# Shaping a nanobody against a Xanthobacter DUF4412 protein

The target is a DUF4412 domain-containing protein from Xanthobacter, possibly represented here by a single domain. Its site combines largely hydrophobic strands with loops that carry both greasy and charged side chains.

Target sequence: MPALAVAAGVLGLGLSPANADPVPLPTTDFSLKADLKRGGTIDIAHSQGRMRVEIQKPNIPGSMVGIIDLKARSMVVRTPNLPTMAVEIELPPEYVLGALTGTGLRVGEDKVAGEACDLWKIDPQMKSALGPTTACITPDGIALRTAVEIKGTKQTVFEATTLTRGPQDQAQFQLPPGIQVVKVPKGKIGSALGIPGLGGGPADMAQPPAPGPATKP

Starting nanobody: QVQLVESGGGSVQAGGSLRLSCAASGNTFILFTMGWFRQGPGKEREGVASIGTIFDLTYYTDSVKGRFTISQDNAKNTIYLQMNSLKPEDTAMYFCAGGTPWVGGSLRPSEMNYWGRGTQVTVSS

Here is the predicted structure of the unmutated complex.
């Protein structure tokens, strides 16, 4: 006789609950502003998985600008003191401005810049010195505040002061024409490690400028 | 494209202090993390302290916490290491390094793209 196994598992709370969820990514166009802890500003714009991050620090003329493609996981950085040059890097795993990738747990709710957001505790996937990230993320995926734990010390990285949703000019996510883009070698240091005086990396190929010519009155 | 030049090394008795400086030149805008590493006799190179140049977040290896302080002067493209309460085991060649970790907090040599030539620190008993 077949046993009448009424599957009581239909309402079981233990039926493989997810331990972590994907962090929501931005689904809308927006701009936001934040202040740096030691002075200066951060301005962020987003559209369709592309971001522009502009950082102005006190006592430094001009701004550092990063153009980010979240899908390609790339970042191109330029600064006004080198106006014809930009550097492309892989989007760092510790990128924490305006949008976060990864998995984590919703652990509460808060309000930042007049916006309701969910508190997330995000797993440290990089095995770097960075511990867990805590972020306040809107339902449409905008990260308004982030903090990282570094060896037991929680440090706020960024907190928005204003948020505006709305269309963004697409030209701001492009480099101007004529910019030379170069790549930085990732994570490798040639024979320069541990050799006093001379190394084998690109920086060792550059000579210091010669002293200026001696001048006499 | 980036040069890092250390200074401030020397000899000191245990309990003394030294301040190291590292001046960066060239395409310094890509130095999102800068830090100090050291290599003692017969030892592997190890991270000592790092600072994120954008957000001023700092990280220290456990053996120097409370004794060493890393700081930066953005206008001079310079970082410093104030080393207090020096011990003989702090004797090493100290290297400045810079790399692209965005937030800082890395003490792994493999994440650094540029290195200085080093400056010797010797702490006698």
């Amino acid at each position: 006789m077949p046993a009448l196994a009424v599957a009581a598992g239909v309402l079981g709370l233990g039926l493989s609950p997810a331990n972590a969820d994907p962090v929501p990514l931005p689904t809308t166009d927006f701009s936001l502003k934040a202040d740096l802890k030691r002075g200066g500003t951060i301005d962020i714009a987003h559209s369709q998985g592309r971001m522009r991050v502009e950082i102005q620090k006190p006592n430094i003329p001009g701004s550092m600008v990063g153009i980010i493609d979240l899908k390609a996981r790339s970042m191109v950085v330029r600064t006004p003191n080198l106006p014809t040059m930009a550097v492309e890097i892989e989007l760092p795993p510790e990128y924490v401005l305006g949008a976060l990738t990864g998995t984590g747990l919703r652990v509460g709710e808060d309000k930042v810049a007049g916006e309701a957001c969910d508190l997330w505790k995000i797993d440290p996937q990089m095995k770097s010195a960075l511990g867990p990230t805590t972020a306040c993320i809107t339902p449409d995926g905008i990260a308004l505040r982030t903090a990282v734990e570094i060896k037991g010390t929680k440090q706020t990285v960024f907190e928005a002061t204003t948020l505006t949703r709305g269309p963004q000019d697409q030209a701001q996510f492009q480099l101007p024409p004529g910019i030379q883009v170069v790549k930085v070698p990732k994570g490798k240091i040639g024979s320069a490690l541990g050799i006093p005086g001379l190394g084998g990396g690109p920086a060792d190929m550059a000579q210091p400028p010669a002293p200026g010519p001696a001048t006499k009155p | 494209q980036v040069q890092l030049v250390e200074s401030g090394g020397g000899s000191v008795q245990a309990g003394g202090s030294l301040r190291l400086s590292c001046a960066a030149s060239g395409n310094t805008f890509i130095l999102f993390t800068m830090g100090w590493f050291r290599q003692g006799p017969g030892k592997e190179r190890e991270g000592v302290a790092s600072i994120g140049t954008i957000f001023d977040l700092t990280y220290y290896t456990d053996s120097v916490k409370g004794r060493f302080t890393i700081s930066q002067d953005n206008a001079k493209n310079t970082i410093y290491l104030q080393m207090n309460s020096l011990k003989p085991e702090d004797t090493a060649m100290y290297f400045c390094a810079g790399g692209t970790p965005w937030v800082g907090g890395s003490l792994r040599p493999s994440e650094m793209n540029y290195w200085g030539r080093g400056t010797q620190v010797t702490v006698s008993s």

Numbering runs sequentially along each chain, without an antibody numbering scheme. All structures and outcomes here are computed, not measured. Each design modifies the best one so far, called the incumbent.

## CDR2 and the target's strands

With I54F and L57I in CDR2, the binder is predicted to outbind the starting nanobody. F54 keeps isoleucine's contacts with target I55 and M64 and adds target K57, while I57 lies against target I150 and Q155, as leucine did. The larger ring may cover more nonpolar surface, including the lysine's hydrocarbon stem, but the pose shifts and neither replacement is tested alone. Both are carried forward.

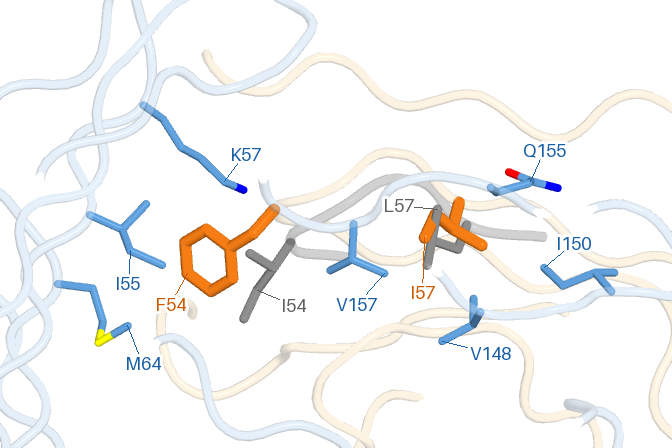
I54F and L57I near target I55, K57, M64, I150 and Q155, with old side chains gray, new ones orange and target residues blue. These views use one predicted model apiece and draw its polar contacts as dashes; the description keeps to bonds found in a majority of the models.

## CDR1 and the far end of CDR3

The next design combines I30L in CDR1, T58A in CDR2 and Y114L in CDR3, and its predicted binding is weaker than the incumbent's. Binder residue 30 keeps target V77 but trades V87 for A192 and L193. L114 meets target M205, whereas the tyrosine only grazed V184, and position 58 remains peripheral. Binder F54 loses target K57 as the pose shifts, but no single cause stands out. The design is dropped.

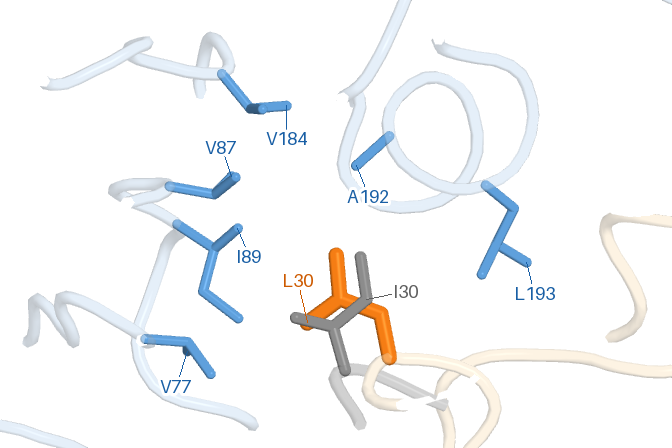
I30L among target V77, V87, A192 and L193.

Setting I30Y with Y114W against the incumbent, the predicted advantage goes to the incumbent. Y30 leaves target V77 and V87 to hydrogen-bond with T79 and rest on L193, while W114 finds target I195. Binder F32 gains target M64 but loses M75 and I89. The bulkier rings may disturb neighboring packing by more than their new contacts repay. Neither is kept.

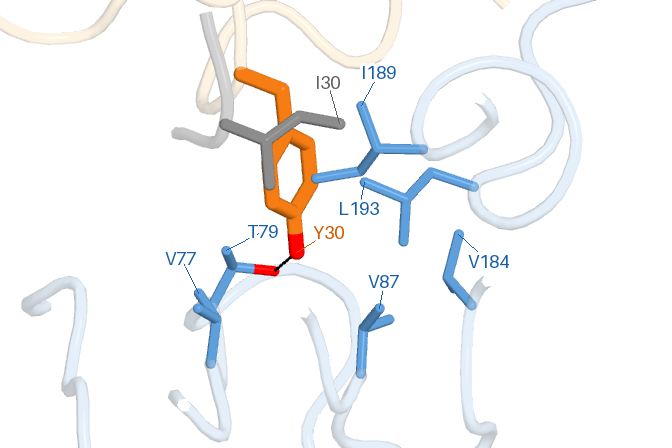
I30Y with target V77, T79, V87 and L193.

S110D, in CDR3, is worth a look because it leaves predicted binding about where it was. Serine only brushes target G187, and aspartate brushes G187 and I189. A side chain so near the edge can probably keep its charge in water, at little cost or benefit. The incumbent stands.

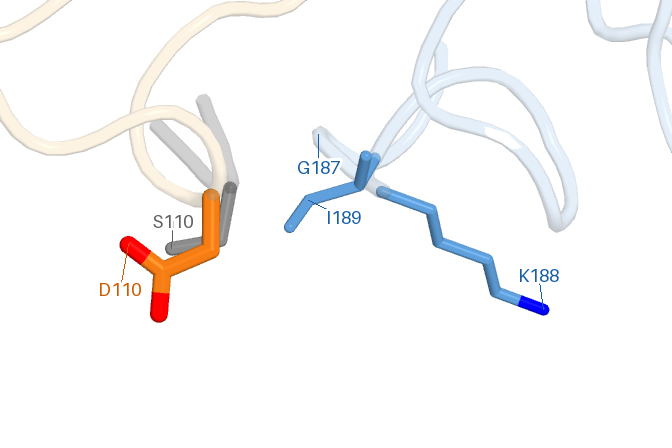
S110D beside target G187, K188 and I189.

For I30L paired with M112R in CDR3, the computed outcome is strongly negative for binding. L30 exchanges target V77 and V87 for L193, and binder F32 again gives up M75 and I89 for M64. Neither methionine nor arginine at 112 touches the target steadily, so the contacts do not explain the size of the loss. An effect on the loop's own shape is possible. The pair is discarded.

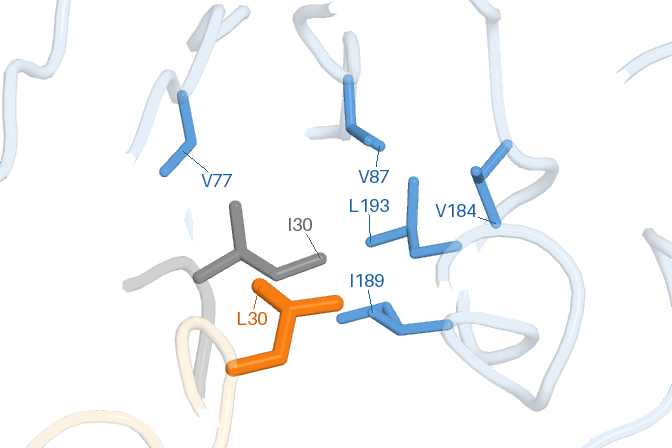
I30L near target V77, V87 and L193.

## The CDR3 tip and the neighboring loops

The modeled complex suggests that Y59N in CDR2, with W102L and V103L in CDR3, tightens binding relative to the incumbent. N59 retains target I150 but releases A129 and K151. L102 keeps tryptophan's contacts with target P92, Y95 and L97 and gives up I55, M64 and M75. L103 trades target V148 for E94, V96 and L130 while holding V157, and the backbone of binder T58 gains a hydrogen bond to target Q155.

Trimming two aromatics may let the loops settle more comfortably, with the longer residue at 103 reaching further across hydrophobic surface. The three replacements share the credit, and all enter the incumbent.

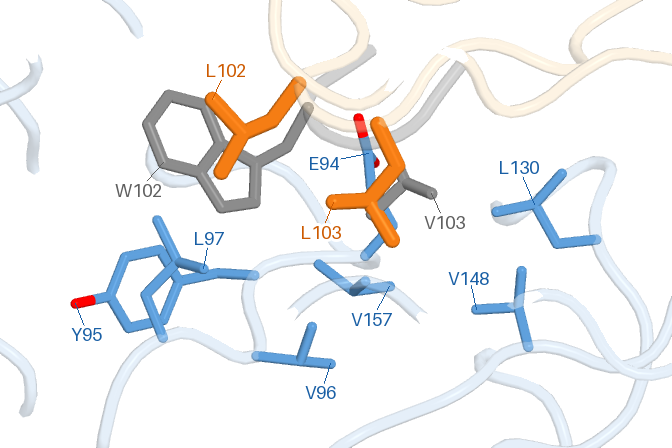
W102L and V103L against target E94, Y95, V96, L97, L130 and V157.

With F32I in CDR1 and F55M in CDR2, the binder appears in the model to match the incumbent. I32 has no steady contact where phenylalanine touched target M64, V77 and I89. M55 preserves the ring's packing on target L36, I42, L97 and V157, loses I55, and adds a backbone hydrogen bond to K37. Flexible, nonpolar methionine seems a workable substitute, and new contacts elsewhere may offset the loss at 32. The incumbent is retained.

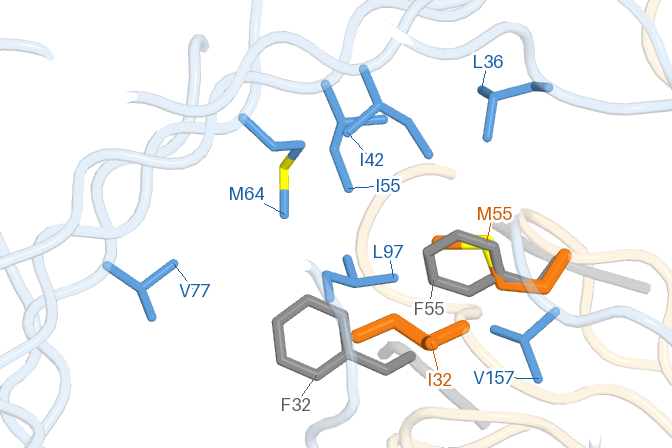
F55M and F32I with target L36, I42, M64, V77, L97 and V157.

A design bearing L103Q, S106R and S110Y, all in CDR3, is predicted to bind about as strongly as the incumbent. Q103 only skims the hydrophobic patch that leucine occupied, but R106 packs on target L130, where serine merely grazed A129. Y110 makes glancing contacts, and binder R108 loses its hydrogen bonds to the target backbone. The arginine's long stem at 106 may make up for some lost packing. None of these is carried forward.

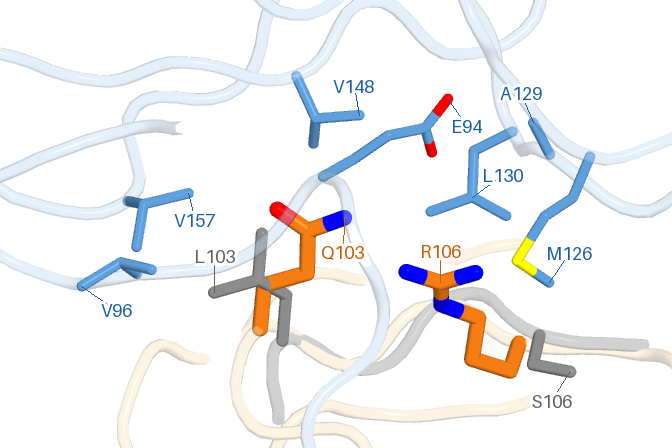
L103Q and S106R near target E94, V96, A129, L130 and V157.

The computed comparison of F32L, T53S and F55V with the incumbent is roughly a tie. All three smaller side chains lose contact: L32 just reaches target M64 and I89, S53 loses the backbone hydrogen bond to target K57, and V55 keeps only target V157. In the shifted pose, however, binder D56 forms a salt bridge with target K57 and hydrogen bonds to the backbone of K37 and R38. These polar gains plausibly balance the missing packing. The incumbent is unchanged.

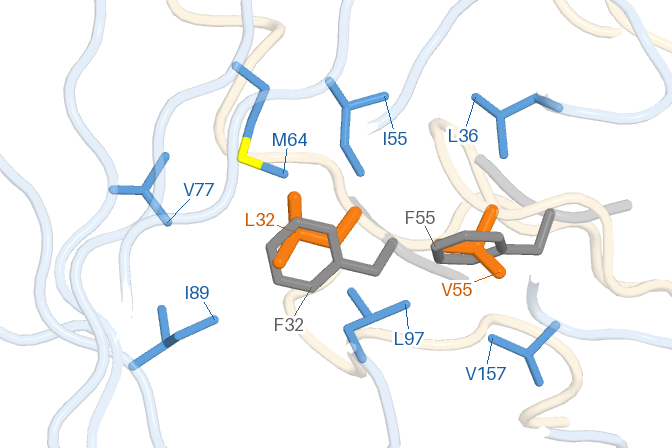
F55V and F32L facing target L36, M64, I89, L97 and V157.

L103K repays study because, on its own, it impairs predicted binding. Lysine stays against target E94 but leaves V96, L130 and V157, and no salt bridge appears despite the nearby acid. Binder R108 also loses its hold on target S128 and A129. This patch seems to suit a nonpolar side chain better than a charge that is costly to strip of water. Leucine stays.

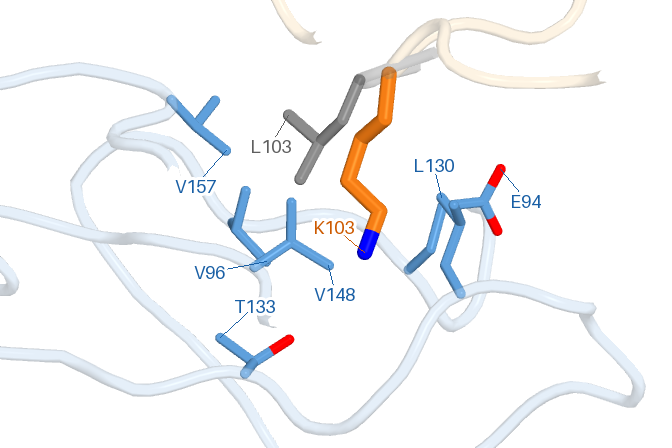
L103K among target E94, V96, L130 and V157.

For L103R, G105R and R108V together in CDR3, the computed result is sharply negative for binding. The nanobody adopts a different pose, with R103 against target E94, L130 and V148 but off V96 and V157. R105 has no steady partner where glycine grazed target L130 and I150. V108 also has none, and it lacks arginine's hydrogen bonds to the backbone of target K127 and S128. Charge at 103, lost glycine flexibility and the missing bonds could all contribute. The design is set aside.

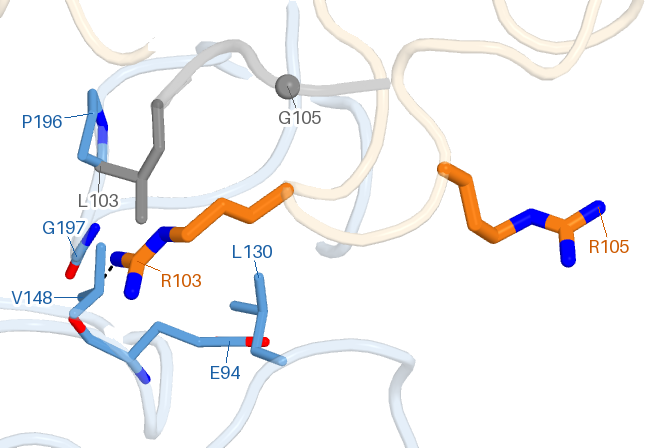
L103R and G105R near target E94, L130 and V148, with the old binder laid onto the new pose.

## The loops around position 30 and across the interface

Modeling suggests that I30M, in CDR1, strengthens binding over the incumbent. The side chain moves from target V87 to A192, in a helix. As the pose adjusts, binder T100 leaves target I89 for I189 and L193 in that helix, and binder N27 meets target L198.

Reaching the helix cannot be the whole explanation, since leucine and tyrosine also did so in designs that lost ground, albeit alongside other replacements. Unbranched methionine may fit with less strain. It joins the incumbent.

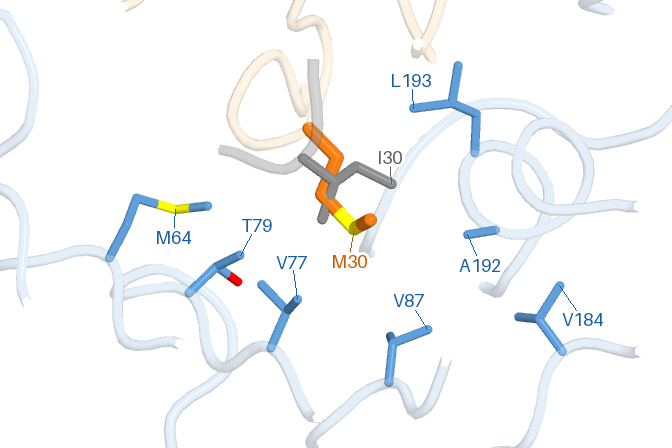
I30M with target V87, A192 and L193.

With M30D in CDR1 and T53V in CDR2, the binder is expected to underperform the incumbent. D30 swaps packing on target A192 for a hydrogen bond to the backbone of G190, and V53 loses the backbone hydrogen bond to target K57. Binder T100 and N113 both lose target L193. A carboxylate probably suits this nonpolar surface poorly, although the two effects cannot be separated. Neither replacement is adopted.

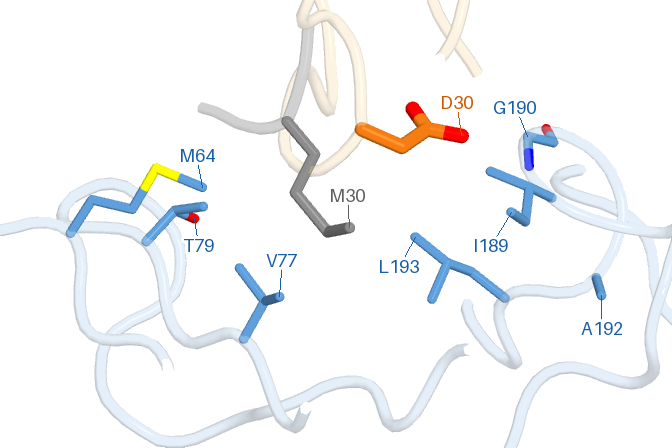
M30D beside target I189, G190, A192 and L193.

Restoring two aromatics with N59Y and L102W, together with N113Q in CDR3, gives a design predicted to bind far less strongly than the incumbent. Y59 adds target K151 to I150, and W102 adds target L97 to P92, E94 and Y95. Q113 keeps target L193 but loses G190, while binder T100 loses target I189. These modest changes do not account for so large a drop, though the result agrees with the earlier gain when both rings were removed. The incumbent holds.

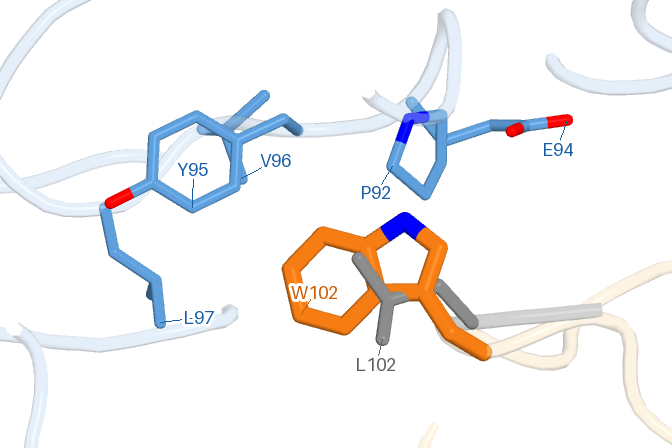
L102W against target P92, E94, Y95 and L97.

## The assembled interface

The best design carries I30M, I54F, L57I, Y59N, W102L and V103L. Its interface is modeled with confidence, and its predicted binding is far better than that of the starting nanobody.

Final sequence: QVQLVESGGGSVQAGGSLRLSCAASGNTFMLFTMGWFRQGPGKEREGVASIGTFFDITNYTDSVKGRFTISQDNAKNTIYLQMNSLKPEDTAMYFCAGGTPLLGGSLRPSEMNYWGRGTQVTVSS

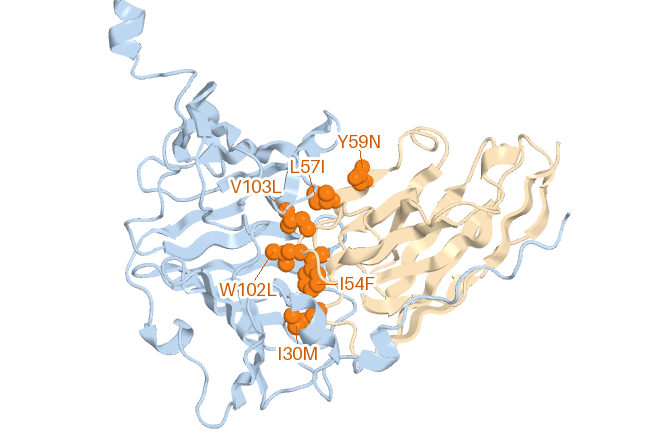
The final complex, with the target pale blue, the binder pale orange and side chains that differ from the start as orange spheres.

The predictions favor nonpolar coverage of several target patches. In CDR2, binder F54 lies on target I55, K57 and M64, F55 on L36, L97 and V157, and I57 on V148, Q155 and V157. In CDR3, leucine at 102 meets target P92, E94 and Y95, and leucine at 103 meets E94, L130 and V157. In CDR1, F29 rests on target I60, M64 and T79 to N81, while flexible M30 joins binder T100 and N113 against the helix spanning target I189 to L193. Polar contacts border these patches, including backbone hydrogen bonds from binder T53 and T58 and a salt bridge between binder D62 and target K151.

The models tolerate smaller nonpolar residues at 32 and 55 in the combinations tried, and they are largely indifferent to the replacements at 110. They disfavor positive charge at 103. With less certainty, because other replacements came along, they also disfavor leucine, tyrosine or aspartate at 30, arginine at 105 or 112, loss of R108, and a return to large rings at 59 and 102. Overall, they favor side chains that fit the hydrophobic patches over those that simply add bulk or contacts.